Substitutions in a minibinder against a DUF4440 domain-containing protein

The target is a DUF4440 domain-containing protein from Actinomycetota.

Target sequence: MISTTGDEVIDLEEQGWQALSSTPEAARRFYEHILDHTAVMLLPGGLVLDNRTAILDSLSGPPWSAYQLRDPQVLHPTNDTAIVTYEATAHRDDAPTYTALTSSVYVRRTDGWKLTFHQQTPR

Starting binder: SLEEGAEETVEVPLDEERRLRIKVSSSSLALFVRIVVKEGDKRGIKGFALEWEDLDVEEYVEYLRNHPGMKKFKDDAEEVYEALREAIRRFLRR

A model of the two together, with the target as the first chain:
Amino acid sequence: MISTTGDEVIDLEEQGWQALSSTPEAARRFYEHILDHTAVMLLPGGLVLDNRTAILDSLSGPPWSAYQLRDPQVLHPTNDTAIVTYEATAHRDDAPTYTALTSSVYVRRTDGWKLTFHQQTPR
Amino acid sequence: SLEEGAEETVEVPLDEERRLRIKVSSSSLALFVRIVVKEGDKRGIKGFALEWEDLDVEEYVEYLRNHPGMKKFKDDAEEVYEALREAIRRFLRR
Repeated sequence: MISTTGDEVIDLEEQGWQALSSTPEAARRFYEHILDHTAVMLLPGGLVLDNRTAILDSLSGPPWSAYQLRDPQVLHPTNDTAIVTYEATAHRDDAPTYTALTSSVYVRRTDGWKLTFHQQTPR
Repeated sequence: SLEEGAEETVEVPLDEERRLRIKVSSSSLALFVRIVVKEGDKRGIKGFALEWEDLDVEEYVEYLRNHPGMKKFKDDAEEVYEALREAIRRFLRR
């Protein structure tokens, strides 16, 4: 399997936003597949999700109707580590537009890239 | 419900420096439209989840044209909407 590392993790980030724009069941299925065995998410309002169950249980909210990822960039501290950064904008019916600086860290495992860290800094 | 996994892609230049790629796919509940604009090494990615309804191609395009996520293109990018129309048309004819 040969792919550029940057394109692959950017694609995974978009697949996550697409899953969050579908049903809670689709979101849970995607993140059950992509989360590393240890994962942490730091989300707006001081929310800390520091295990798989907490992260998966958080996915039951209303879906986004649209999202925009602005100019995603990828850093490779090692060959098996990728850090993805971008600005996300997301929309839901009648709610204010949500905008955040976003980062994710992926680690390469035997079965592919896995998400181990995610953080959003709302703007 | 439509078959999951099917996808149609349209790729066109917007101008000398920018390329547009549109992908249309679906789940059982939604039509997904994804728009990528590349300029050199930079890219912008937009995604939309449209509820399945008995709409024709022009109704889907009009919904997107009026969506706040398309504000960047609303006034001057008829090439974007022509490409959207073509991608959606190809997908719905499947």

Every structure and outcome here reflects how a prediction model sees the interface, and none is a laboratory measurement.

Predicted affinity for the F32S variant goes down sharply. In the starting design, Phe32 on the binder's third strand rests against the target's Gln18 and Ser22. With serine there, the model cannot place the binder reliably, probably because a small polar side chain leaves bare the surface that the ring covered. The starting sequence remains the working design.

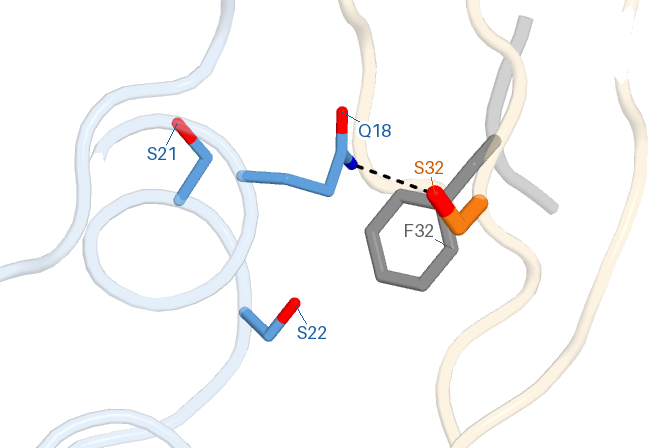
F32S, with the old side chain in gray, the new one in orange, and target residues Gln18, Ser21 and Ser22 in blue. Each close-up shows one of several predicted models, with close polar atoms joined by dashes; a bond that most other predictions lack is treated as absent in the text.

I45A is computed to be strongly unfavorable. Ile45, on the binder's fourth strand, lies against the target's Glu14 and Leu69 and shares a backbone hydrogen bond with the latter. Alanine could in principle keep that bond, yet no dependable complex emerges, which suggests that the strand pairing needs support from the larger side chain. Ile45 stays.

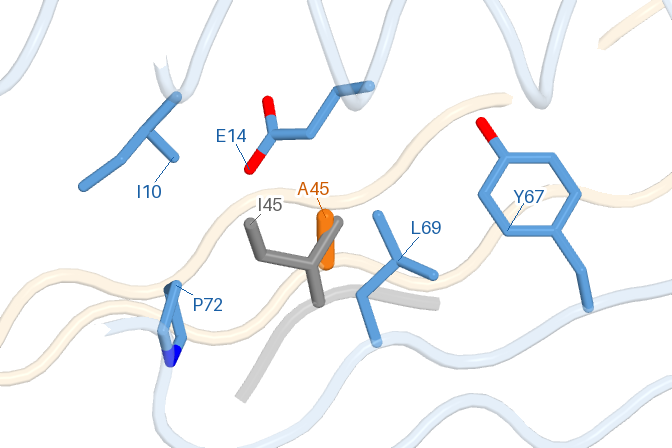
I45A among target residues Ile10, Glu14, Tyr67, Leu69 and Pro72.

Given G47V, the model expects greatly diminished binding. Gly47, further along the same binder strand, pairs backbone to backbone with the target's Tyr67. The valine variant has no well-defined position on the target. My reading is that a branched side chain crowds a spot where the main chains must come close. Glycine is retained.

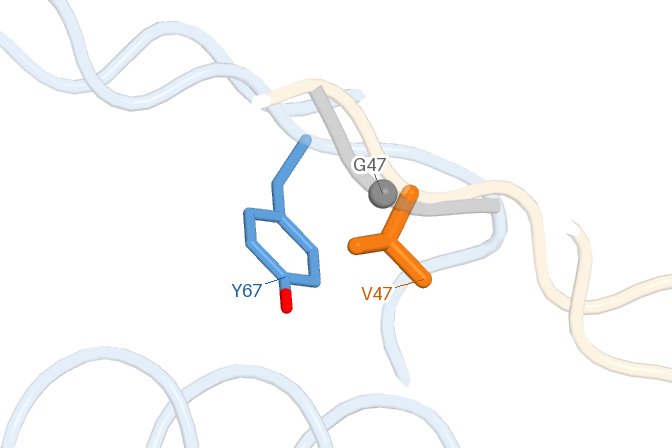
G47V beside the target's Tyr67.

K42V weakens predicted binding. Lys42, early in the binder's fourth strand, leans on the target's Asp71, and with valine the docking becomes uncertain. No salt bridge is modelled for the lysine, but a long, positive side chain plausibly suits an acidic neighbor better than a short hydrocarbon does. The working design keeps Lys42.

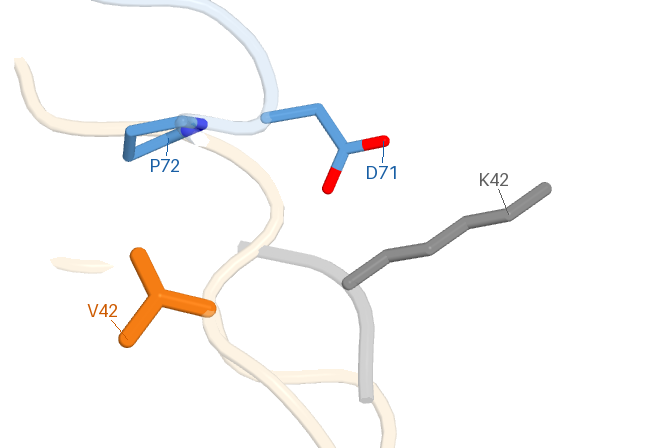
K42V, superimposed on the working design, with target residues Asp71 and Pro72.

G44R is expected to weaken binding. Gly44, also on the binder's fourth strand, only grazes the target's Leu69, and the arginine variant gives no arrangement firm enough to read contacts from. The target's Arg70 is nearby, so repulsion between positive side chains is a reasonable guess. The substitution is dropped.

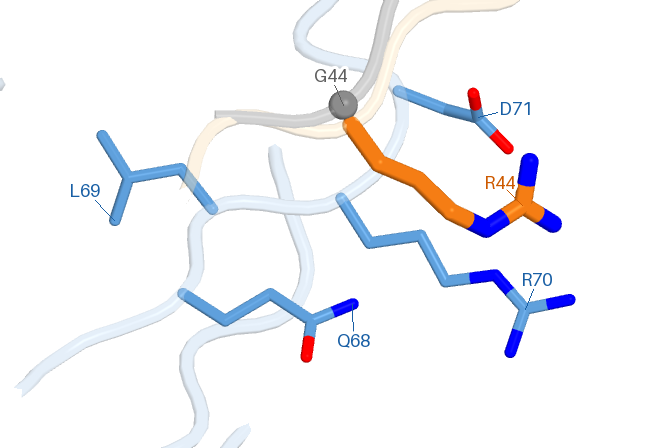
G44R alongside target residues Gln68, Leu69, Arg70 and Asp71.

Predicted affinity for the F48Y variant falls steeply. Phe48, on the binder's fourth strand, sits against the target's Ala66. Tyrosine adds only a hydroxyl, yet the model loses its grasp of where the binder belongs. That group may lack room or a hydrogen-bonding partner, though the contacts do not account for so large a loss. Phe48 remains.

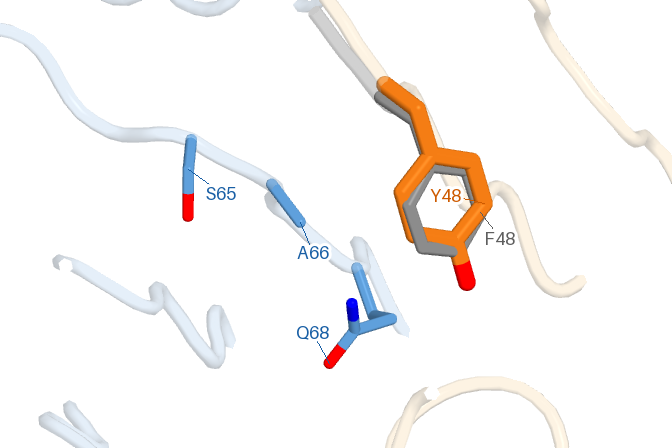
F48Y, overlaid on the working design, with target residues Ser65, Ala66 and Gln68.

Against this target, G69Y is modelled as highly unfavorable. Gly69, in the binder's second helix, makes only glancing contact with the target's Gln68 and His91. Tyrosine yields no trustworthy complex, perhaps because its long, rigid ring cannot fit between the helix and the target. It is not carried forward.

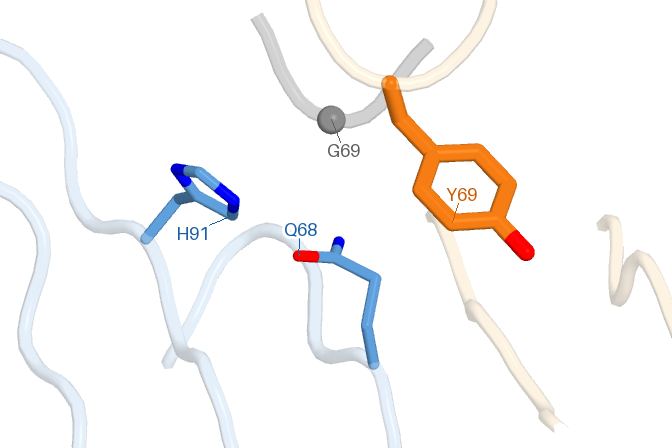
G69Y, superimposed on the working design, near target residues Gln68 and His91.

With F48I, the model expects much poorer binding. The binder gives up the ring that meets the target's Ala66, and its placement becomes unreliable. Isoleucine is also hydrophobic, so greasiness alone seems insufficient. Together with the tyrosine result, this points to a need for a flat, wholly nonpolar ring, and phenylalanine stays.

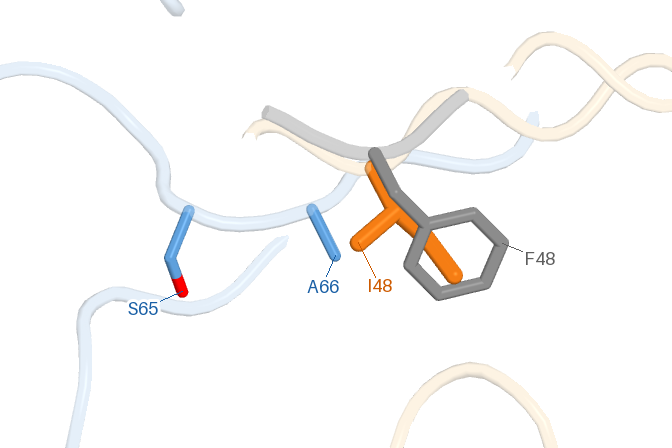
F48I next to target residues Ser65 and Ala66.

H67M greatly weakens modelled binding. His67, in the binder loop leading into the second helix, touches the target's His91, while the methionine variant settles into no clear binding mode. A flexible thioether may be a poor stand-in for a flat, polar ring against another histidine. The working design is unchanged.

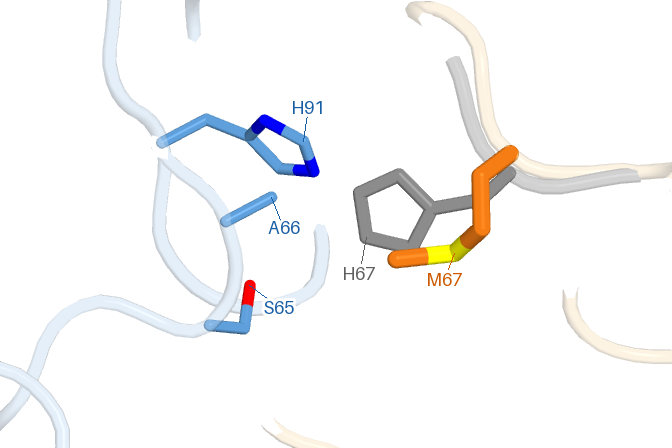
H67M with target residues Ser65, Ala66 and His91.

H67E is expected to reduce binding, though less severely than methionine at this binder position. The complex is again too uncertain to show what replaces the contact with the target's His91. Glutamate is polar, which might soften the loss, but both replacements lack the ring, and that may be what matters. The binder keeps His67.

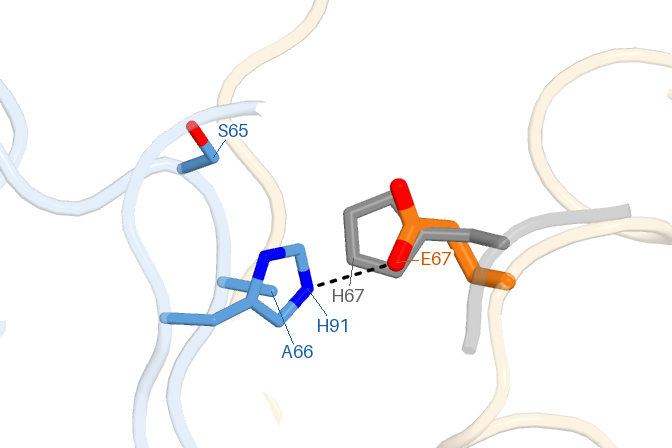
H67E with target residues Ser65, Ala66 and His91.

Predicted affinity for the K46F variant goes up substantially. Lys46, on the binder's fourth strand, lies against the target's Gln68, and phenylalanine keeps the same partner. Elsewhere, the binder's Pro68 comes into contact with the target's His91. A ring probably offers the glutamine a broader, less mobile surface than lysine does, and phenylalanine is also well suited to a strand. Removing a positive charge may contribute too. K46F enters the working design.

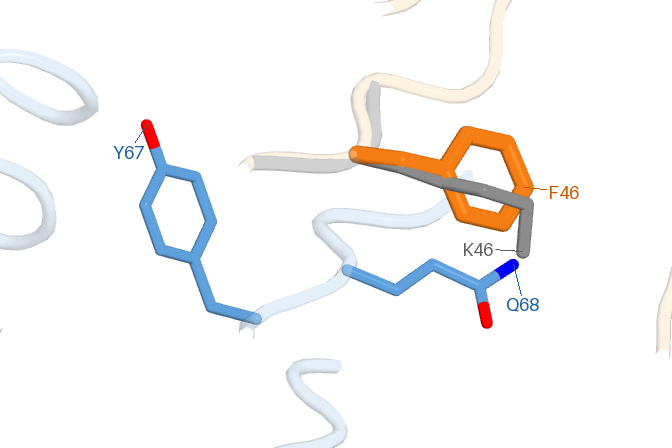
K46F beside target residues Tyr67 and Gln68.

G69L, added to that design, is computed to be favorable. The binder's Gly69 now just brushes the target's His91, whereas leucine reaches from the helix to the target's Ala66, Tyr67, Gln68 and His91. The binder's Ala49 also shifts its packing from the target's Ser21 to Ser65. Leucine appears to fill a space that glycine leaves empty, with a shape that fits better than tyrosine's. That comparison is imperfect, since tyrosine was tried without Phe46. The working design now carries K46F and G69L.

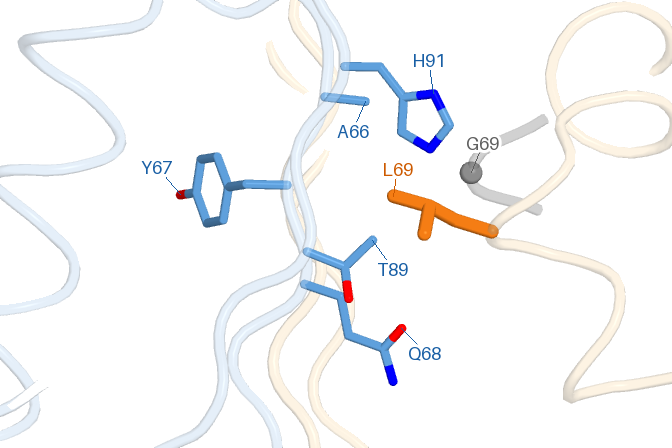
G69L among target residues Ala66, Tyr67, Gln68, Thr89 and His91.

Given G44D, the model expects improved binding. Where the binder's Gly44 hardly reaches the target's Leu69, aspartate lies against the target's Arg70 and hydrogen-bonds to the backbone of its Asp71. The binder's Ile45 loses its packing against the target's Leu69, apparently a tolerable price. No salt bridge is modelled for Asp44, but the opposite results for arginine and aspartate fit a preference for negative charge beside that target arginine. G44D joins K46F and G69L in the working design.

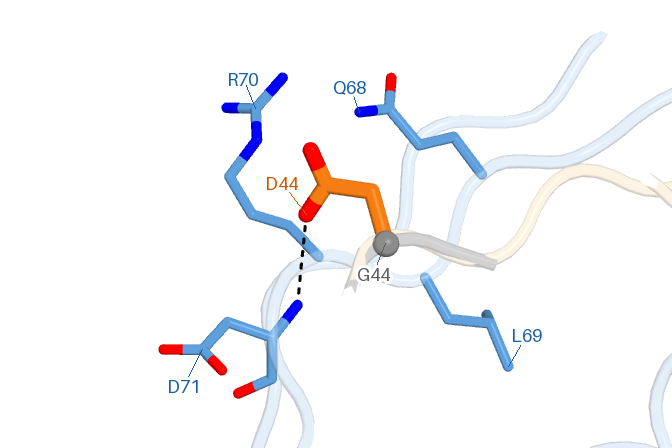
G44D alongside target residues Gln68, Leu69, Arg70 and Asp71.

F32Y has essentially no effect on predicted binding. In the working design, the binder's Phe32 contacts the target's Gln18 and Tyr67, and tyrosine trades these for a hydrogen bond to the target's Ser22. The binder's Arg43 and Ile45 gain packing against the target's Pro72 and Leu69, respectively, while the binder's Lys72 comes near the similarly charged target Arg70. Gains and losses seem to cancel. Set beside serine, tyrosine suggests that a hydroxyl is acceptable here as long as the ring is present. Phe32 is kept.

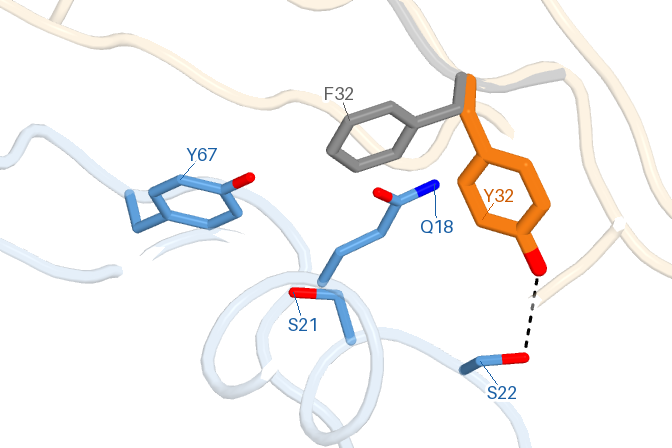
F32Y with target residues Gln18, Ser21, Ser22 and Tyr67.

I45E is expected to weaken binding. Like the binder's Ile45, glutamate touches the target's Glu14 and keeps the backbone bond to the target's Leu69. It adds packing and a hydrogen bond with the target's Tyr67, but also sets a negative charge close to that of Glu14. Around it, the binder's Phe32 loses contact with that tyrosine, and the binder's Arg43 exchanges its salt bridge to the target's Asp7 for bridges to Asp11 and Glu14. Repulsion and the cost of partly burying a carboxylate probably outweigh the new polar contacts. Isoleucine stays.

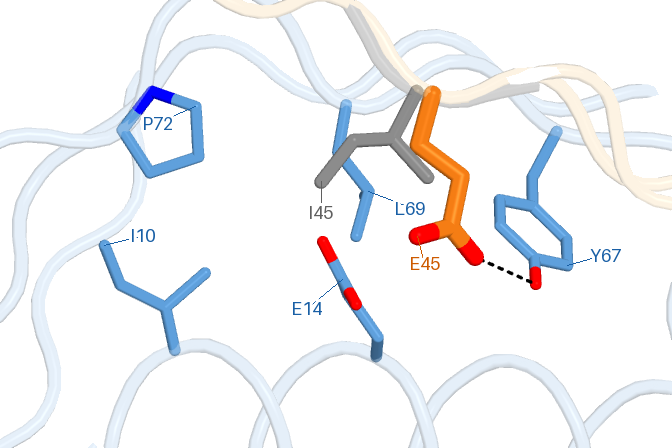
I45E among target residues Ile10, Glu14, Tyr67, Leu69 and Pro72.

Predicted affinity for the L69V variant goes down. In the working design, the binder's Leu69 spans the target's Ala66, Tyr67, Gln68, Thr89 and His91, while valine reaches only Ala66. The shorter side chain seems unable to bridge the gap, and its branching next to the backbone is also less suited to a helix. Leucine is retained.

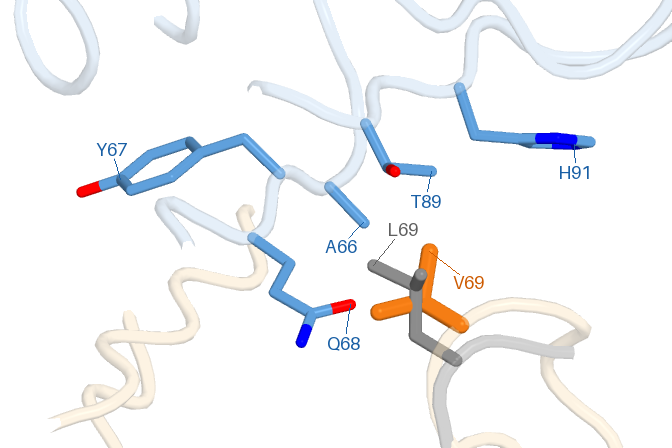
L69V among target residues Ala66, Tyr67, Gln68, Thr89 and His91.

The best design overall carries G44D, K46F and G69L. It is predicted to bind far better than the starting design, and its interface is modelled with confidence.

Final binder: SLEEGAEETVEVPLDEERRLRIKVSSSSLALFVRIVVKEGDKRDIFGFALEWEDLDVEEYVEYLRNHPLMKKFKDDAEEVYEALREAIRRFLRR

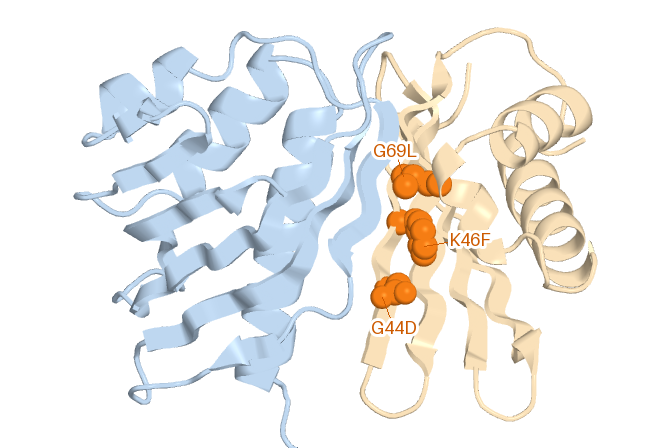
The whole final complex, with the target in pale blue, the binder in pale orange, and the side chains changed by G44D, K46F and G69L as orange spheres.

The predictions favor a binder that pairs a strand with the target's Ser65 to Asp71 segment, through the backbones of binder residues Arg43, Ile45, Gly47 and Ala49. Along that binder strand, they prefer lysine at 42 beside the target's Asp71, aspartate at 44 beside its Arg70, a sizable nonpolar side chain at 45 and glycine at 47. Phenylalanines at 46 and 48 suit the target's Gln68 and Ala66. The binder's Arg43 and Arg34 form modelled salt bridges to the target's Asp7 and Glu14, respectively, though no variant tests their worth.

Flanking the strand, the predictions favor an aromatic ring at binder position 32, histidine at 67 against the target's His91, and leucine at 69 to reach from the helix to the target's sheet. They disfavor placing like charges together, as with arginine at 44 or glutamate at 45, and shortening the side chains at 32, 42, 45 or 69. They also count against valine at 47, tyrosine or isoleucine at 48, methionine or glutamate at 67 and, at least in the starting design, tyrosine at 69. Added bulk appears to help only where its shape and charge match the target surface opposite.